Researcher: The target is the inclusion body clearance protein iml2 from Pseudocercospora, possibly just one domain of it, and the site is a helical surface.

Target sequence: MMSLAEDLTPRYFQNRTLSDLDAHAKIKHAVYQIDYAQKCFAAGDFTSCKGACEEIVSLPEEGRSKAIRAKAYMLLARAEVEGVWWQRSSNAQHALECWDLVIERDSSAHSRFPIDQALKYRIEAEKMYKEAQRAGVDIAAACAERSRFFQATSSQGLKNKTSATLL

Starting nanobody: QVQLVESGGGLVQPGGRLRLSCAASGFTDSIDYMQWYRQSPGTERELVAAILIKSGVSDYGDSVKGRFTISRDNAKTTVYLEMNSLKPEDTATYYCSAYAKRKTYWGRGTQVTVSS

The two are predicted to dock like this:
């Protein structure tokens, strides 16, 4: 039985060679892939969202819009999708790089992404980068505070920690 | 050689106004966009405003939206930041940046101090 979800899966093109499709069909497939990921995100299916986005960014860029790759990286930079802060930071940085390429313009692109909107998305991606970096700083600060507490209690005669109120 | 030179910083009272300028020179490739960033001691750089040089489309960081305006001159070699309703939290070094041919260039910054 064919379902709409299976019609939009990334595997559609794995069963057929991409060399058999023109550039327009390749872009149309990439649009379906990112649209599916966005719908999964909106529905709270973050596992499916992550999987679709990871497939989008793992494929060669041949025949695919840089804006679509950037949008996939932005979803992978969401805390709901990726729990590891340094991976979110890396994904946001990749999104920034993609948006910069979109803004540089690719006059050969089969379907132009509005570069005015690219600026707005770039600003959002930078915010995501800063948010991921802030999470890393907060974790490092918490670890340093725990380490200072442990050193202080240990250097005072190797006494055991007496409190479970550590931050 | 490529240069971005900021000017127009200074000391101003709360509620005051300032206009920053960033003059770009020595670019052999067209500039795609220019931005203003700011940084206070002990904080991370914060995006303030950005402008696409060719179209003039601009956008702003949340903390300055409605108070600051980015613009460019007719020659598209200078961008401005008009800062209105200045607050003490706007105190920072303001940096200009430009993106051209996959490279980001930075100015040396200009100090803005908002204090009574």
């Amino acid at each position: 039985m064919m379902s709409l979800a299976e019609d939009l899966t990334p595997r559609y093109f794995q069963n057929r060679t991409l060399s058999d499709l023109d550039a327009h069909a390749k872009i149309k497939h990439a649009v379906y892939q990112i649209d599916y990921a966005q719908k999964c995100f909106a529905a709270g299916d973050f596992t499916s969202c992550k999987g679709a986005c990871e497939e989008i960014v793992s494929l060669p860029e041949e025949g695919r819009s840089k804006a679509i790759r950037a949008k996939a990286y932005m979803l992978l930079a969401r805390a709901e999708v990726e729990g590891v802060w340094w991976q979110r930071s890396s994904n946001a940085q990749h999104a920034l790089e993609c948006w910069d390429l979109v803004i540089e313009r690719d006059s050969s692109a089969h379907s132009r992404f509005p570069i005015d909107q690219a600026l707005k998305y770039r600003i959002e991606a930078e915010k995501m980068y800063k948010e991921a970096q802030r999470a890393g700083v907060d974790i490092a600060a918490a670890c340093a505070e725990r380490s200072r507490f442990f050193q202080a209690t240990s250097s005072q005669g190797l006494k055991n920690k007496t409190s479970a109120t550590l931050l | 050689q490529v240069q971005l030179v900021e000017s127009g910083g200074g000391l101003v009272q709360p509620g005051g106004r300032l206009r920053l300028s960033c003059a770009a020179s020595g670019f052999t490739d067209s500039i795609d966009y220019m931005q203003w960033y700011r940084q206070s001691p002990g904080t991370e750089r914060e995006l303030v405003a950005a402008i696409l040089i060719k179209s003039g489309v601009s956008d702003y960081g949340d903390s300055v939206k409605g108070r600051f305006t980015i613009s460019r001159d007719n020659a598209k070699t200078t961008v401005y930041l008009e800062m209105n309703s200045l607050k003490p939290e706007d105190t920072a070094t303001y940096y200009c940046s430009a993106y051209a041919k996959r490279k980001t260039y930075w100015g040396r910054g200009t100090q803005v101090t908002v204090s009574s």

Modeller: Numbering runs sequentially along each chain, with no antibody scheme. All structures and binding effects here are computed predictions, not measurements.

Researcher: What does the replacement p.Ser55His do in the nanobody's CDR2?

Modeller: Ser55 has no steady contact with the target. The variant is predicted to bind more weakly and has no reliable pose, so the contacts offer no explanation. Ser55 stays.

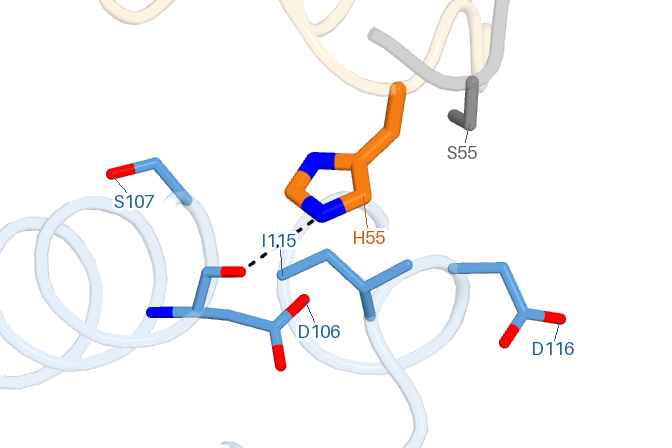
p.Ser55His near target Asp106, Ser107, Ile115 and Asp116, with the old side chain gray, the new one orange and target residues blue. Each close-up shows one of several predicted models, with close polar atoms joined by dashes; the text goes by what most predictions agree on, which may be fewer bonds.

Researcher: And p.Asp32Asn, in CDR1?

Modeller: Asp32 rests against target Glu104, two negative charges together. The replacement is predicted to improve binding. Asn32 only grazes target Ile103 and Glu104, and binder Arg102 stops packing against Glu104, so the gain probably comes from relieved repulsion. This becomes the working design.

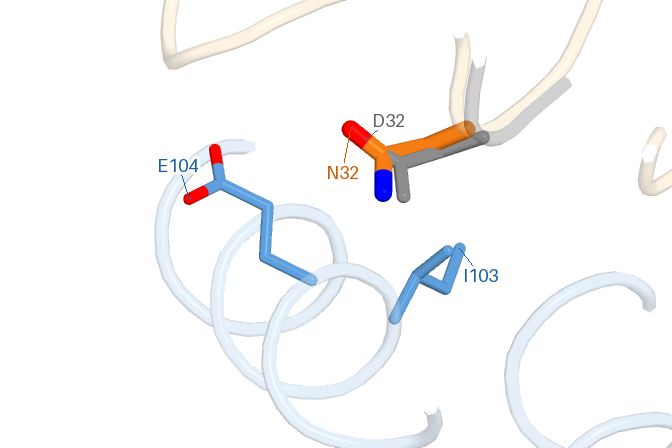
p.Asp32Asn beside target Ile103 and Glu104.

Researcher: What about p.Ala50Phe/p.Lys54Thr, in CDR2?

Modeller: Ala50 sits against target Leu119, while Lys54 brushes target Ser107. The calculation strongly disfavors the pair and finds no dependable pose. A phenyl ring may not fit where a methyl group sat, but the two effects cannot be separated.

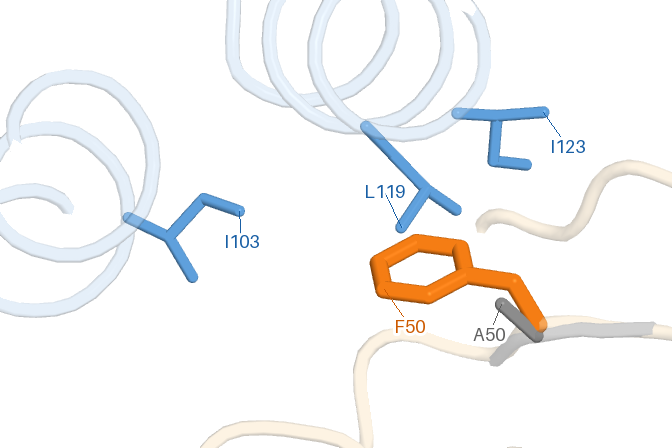
p.Ala50Phe laid onto the earlier pose, with target Ile103, Leu119 and Ile123.

Researcher: How does p.Ser55His/p.Val57Ala fare?

Modeller: Ser55 lacks a steady partner, and Val57, also in CDR2, contacts target Asp116. This variant is expected to be a stronger binder. His55 packs against target Ile115 and Asp116, and Ala57 still reaches Asp116. The smaller neighbour may make room for histidine, although Asn32 is also new since the first histidine variant. Both replacements join the working design.

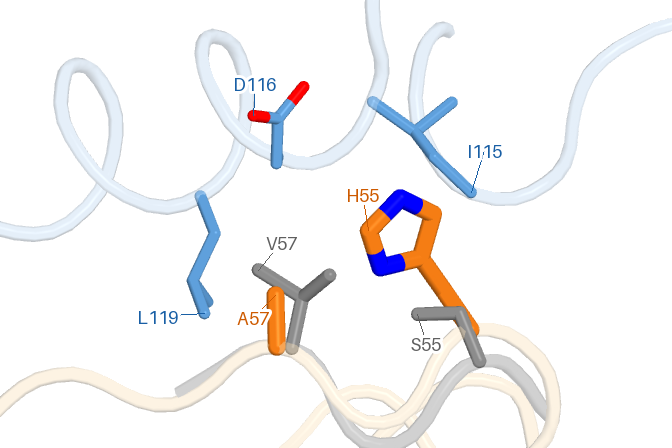
p.Ser55His/p.Val57Ala with target Ile115, Asp116 and Leu119.

Researcher: What happens with p.Asn32Gly/p.Tyr99Gly?

Modeller: Asn32 now leans on target Glu104. Tyr99, in CDR3, packs against target Asp100 and hydrogen-bonds to Glu104. Binding is predicted to be much weaker, with no trustworthy pose. Two glycines remove side-chain contacts and may loosen the loops, though this pair cannot show which matters more.

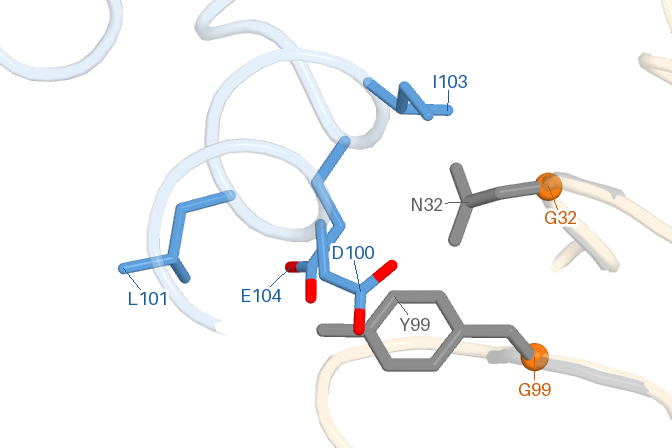
p.Asn32Gly/p.Tyr99Gly laid onto the earlier pose, with target Asp100, Leu101, Ile103 and Glu104.

Researcher: And p.Tyr33Ile/p.His55Arg?

Modeller: Tyr33, in CDR1, hydrogen-bonds to target Asp100 and Arg122 and packs against both and Ile103. His55 covers target Ile115 and Asp116. The pair is predicted to impair binding severely. Ile33 retains only Ile103, while Arg55 keeps Ile115 and forms a salt bridge with target Asp106. That bridge and new contacts elsewhere, including binder Gln35 bonding to Arg122, apparently fail to compensate for what is lost.

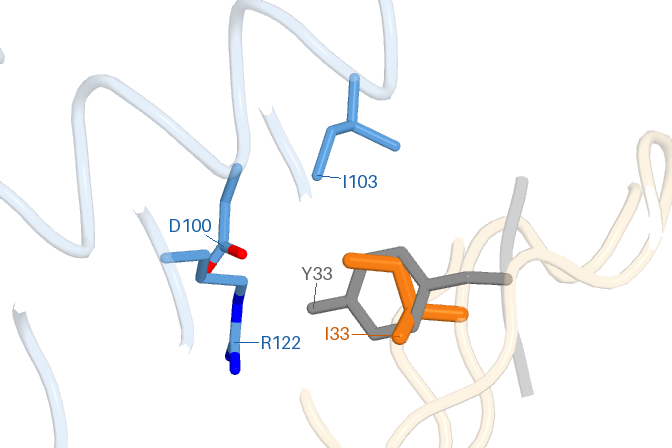
p.Tyr33Ile with target Asp100, Ile103 and Arg122.

Researcher: What about p.Tyr33Phe alone?

Modeller: Tyr33 offers both a ring for packing and a hydroxyl for bonding to target Asp100 and Arg122. The variant is expected to be a weaker binder. Phe33 packs against the same three residues but loses both hydrogen bonds, suggesting that the hydroxyl itself contributes.

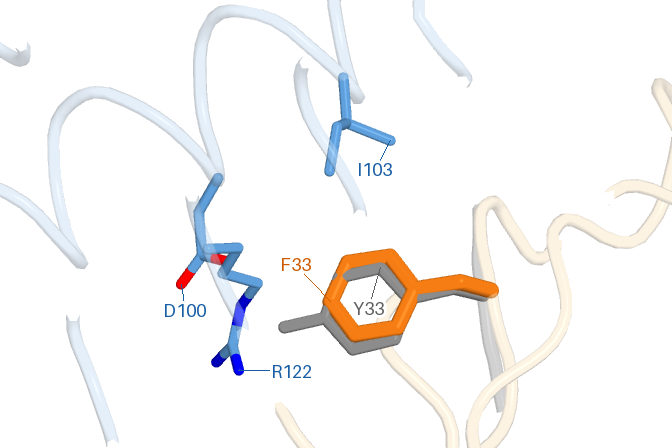
p.Tyr33Phe with target Asp100, Ile103 and Arg122.

Researcher: In CDR2, what does p.Leu52Pro do?

Modeller: Leu52 lies against hydrophobic target Ile115 and Leu119. Proline is heavily disfavored by the calculation, and no convincing pose emerges. It probably shortens the reach to that patch and may distort the backbone.

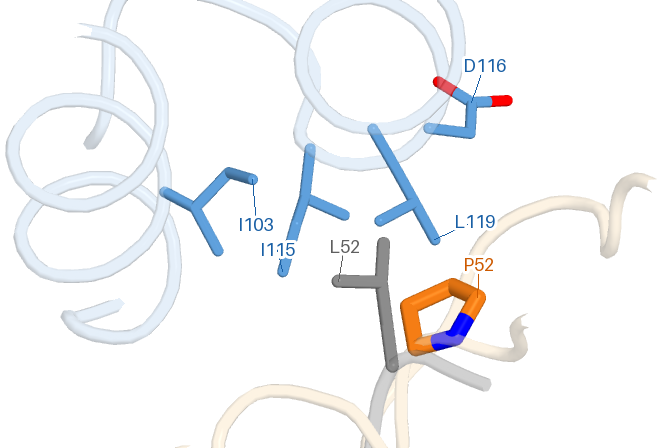
p.Leu52Pro with target Ile103, Ile115, Asp116 and Leu119.

Researcher: And p.Leu52Phe?

Modeller: The starting point is again leucine against target Ile115 and Leu119. This variant is predicted to bind far more weakly, also without a reliable pose. Phenylalanine is hydrophobic too, so leucine's size and branched shape probably matter.

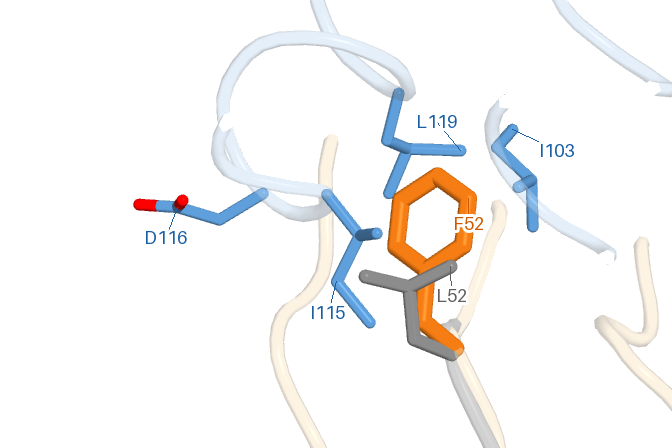
p.Leu52Phe laid onto the earlier pose, with target Ile103, Ile115, Asp116 and Leu119.

Researcher: How about p.Tyr33Arg?

Modeller: Tyr33 links the oppositely charged target residues Asp100 and Arg122. Arginine is predicted to impair binding greatly. It forms a salt bridge with Asp100, but presses its positive charge against Arg122 and loses Ile103. A neutral hydroxyl seems better suited to serving both charges.

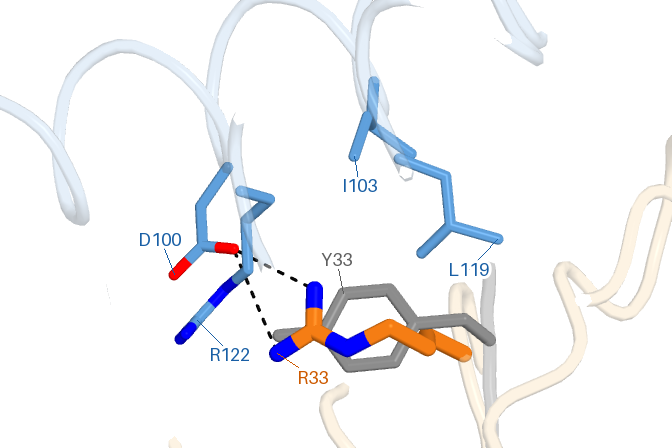
p.Tyr33Arg with target Asp100, Ile103, Leu119 and Arg122.

Researcher: What does p.Asp59Phe change?

Modeller: Asp59, in CDR2, puts a carboxylate against hydrophobic target Ile123. The variant is predicted to bind more tightly. Phe59 spreads across target Asp116, Leu119, Lys120 and Ile123, probably burying more nonpolar surface and sparing the cost of burying a charge. Other contacts shift: binder Tyr33 trades its packing on Asp100 for Leu119, Leu52 takes over Asp116 from Ala57, and Asn32 gains Ile103. Phe59 enters the working design.

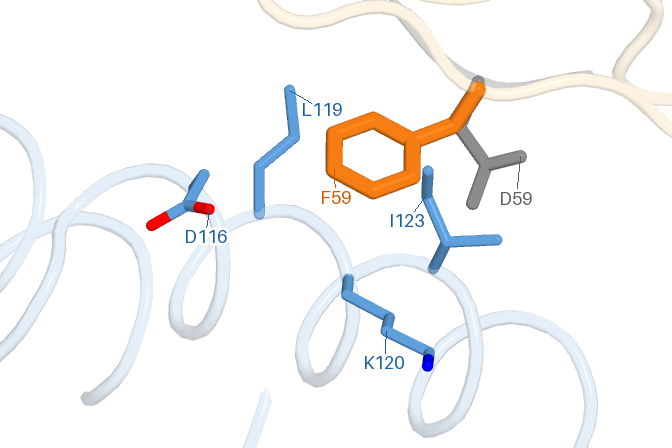
p.Asp59Phe with target Asp116, Leu119, Lys120 and Ile123.

Researcher: Then p.Phe59Pro?

Modeller: Phe59 spans those four target residues. The calculation disfavors proline, which keeps Leu119 and Ile123 but loses Asp116 and Lys120. The broader coverage of the aromatic ring is the likely difference.

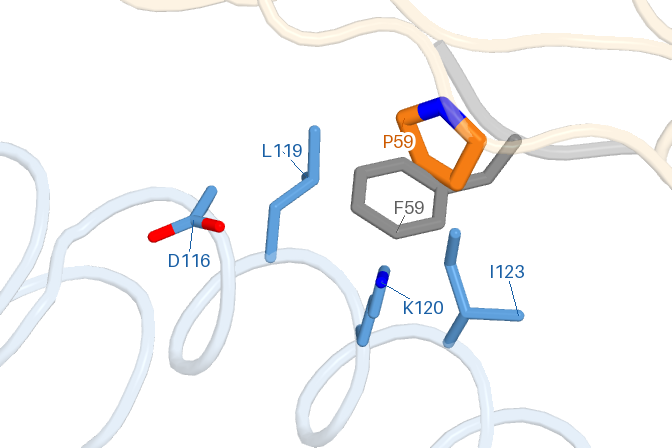
p.Phe59Pro with target Asp116, Leu119, Lys120 and Ile123.

Researcher: What about p.Tyr99Gly by itself?

Modeller: Tyr99 packs against target Asp100 and Glu104 and hydrogen-bonds to the latter. The variant is expected to be a much weaker binder, and its pose is uncertain. Glycine here is costly even with Asn32 intact, presumably because the tyrosine anchors CDR3.

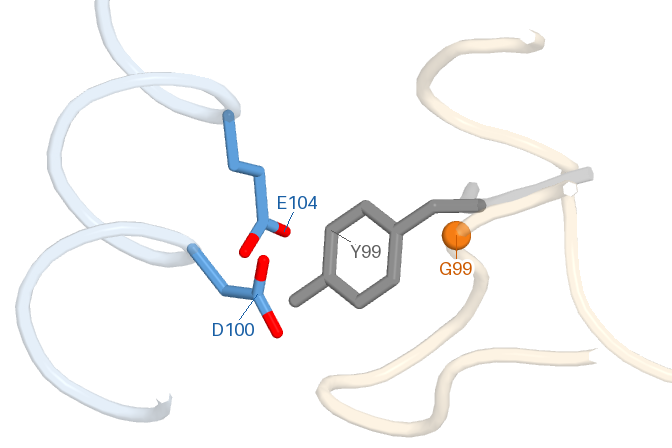
p.Tyr99Gly with target Asp100 and Glu104.

Researcher: And p.Asn32Val/p.Tyr99Lys?

Modeller: Asn32 contacts target Ile103, and Tyr99 holds target Asp100 and Glu104. Together the replacements are predicted to impair binding. Val32 only skims target Ile103, Glu104 and Ile115. Lys99 forms a salt bridge with Asp100 but sits near positive target Arg122, and binder Tyr33 loses its bond to Asp100 and its packing against Arg122. Lysine may disturb that network, though valine could share responsibility.

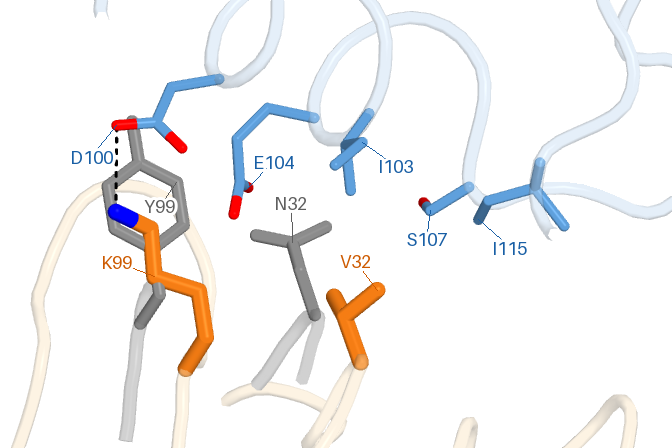
p.Asn32Val/p.Tyr99Lys with target Asp100, Ile103, Glu104, Ser107 and Ile115.

Researcher: How does p.Tyr33Arg/p.Leu52Phe do?

Modeller: Tyr33 bonds to target Asp100 and Arg122 and packs against Ile103, Leu119 and Arg122. Leu52 touches target Ile115, Asp116 and Leu119. Predicted binding is far weaker, with no dependable pose. Each replacement was strongly disfavored alone, and nothing suggests that one rescues the other.

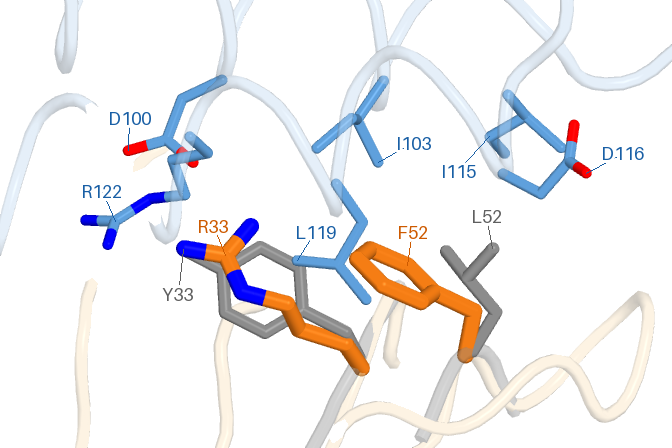
p.Tyr33Arg/p.Leu52Phe laid onto the earlier pose, with target Asp100, Ile103, Ile115, Asp116, Leu119 and Arg122.

Researcher: And p.Arg102Tyr, in CDR3?

Modeller: Arg102 packs against target Leu101 and has a backbone hydrogen bond with target Glu104. The calculation strongly disfavors tyrosine and settles on no clear pose. Losing a flexible, positive side chain beside acidic residues may be the cause.

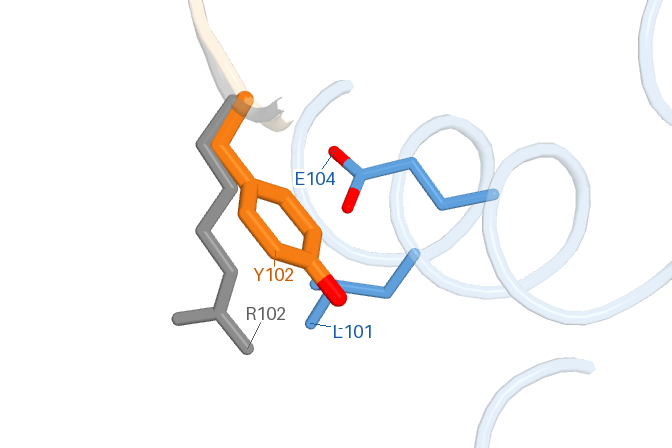
p.Arg102Tyr laid onto the earlier pose, with target Leu101 and Glu104.

Researcher: Which design is best overall?

Modeller: The one carrying p.Asp32Asn/p.Ser55His/p.Val57Ala/p.Asp59Phe. It is predicted to bind far more tightly than the start, with a confidently modelled interface.

Final nanobody: QVQLVESGGGLVQPGGRLRLSCAASGFTDSINYMQWYRQSPGTERELVAAILIKHGASFYGDSVKGRFTISRDNAKTTVYLEMNSLKPEDTATYYCSAYAKRKTYWGRGTQVTVSS

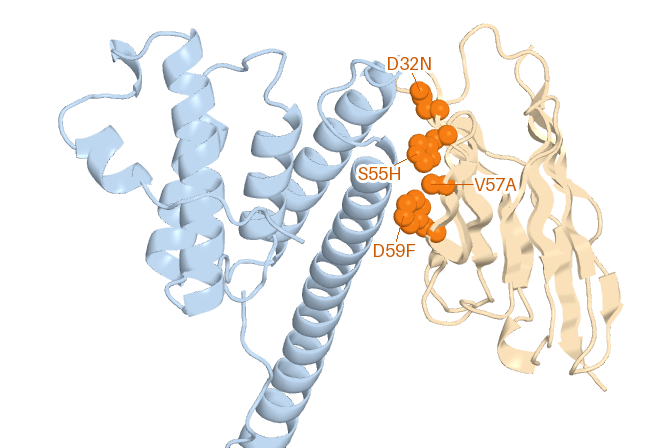
The final complex, with the target pale blue, the binder pale orange and side chains that differ from the start as orange spheres.

Researcher: What does this target want from a binder?

Modeller: The predictions favor nonpolar cover over target Ile115, Leu119 and Ile123, with leucine at binder position 52 and phenylalanine at 59. His55, favored together with Ala57, extends the contact.

Around target Asp100, Glu104 and Arg122, they favor the rings and hydroxyls of binder Tyr33 and Tyr99, a neutral asparagine at 32, and arginine at 102. Framework residues Tyr37, Arg45 and Leu47 contact target Glu126, Lys130 and Ile123 respectively, but no variant tests them.

They disfavor negative charge at binder position 32 or 59, proline at 52 or 59, an aromatic ring at 52 or 102, and glycine at 99. Positive charge near target Arg122 also appears best avoided, even when it brings a salt bridge to Asp100.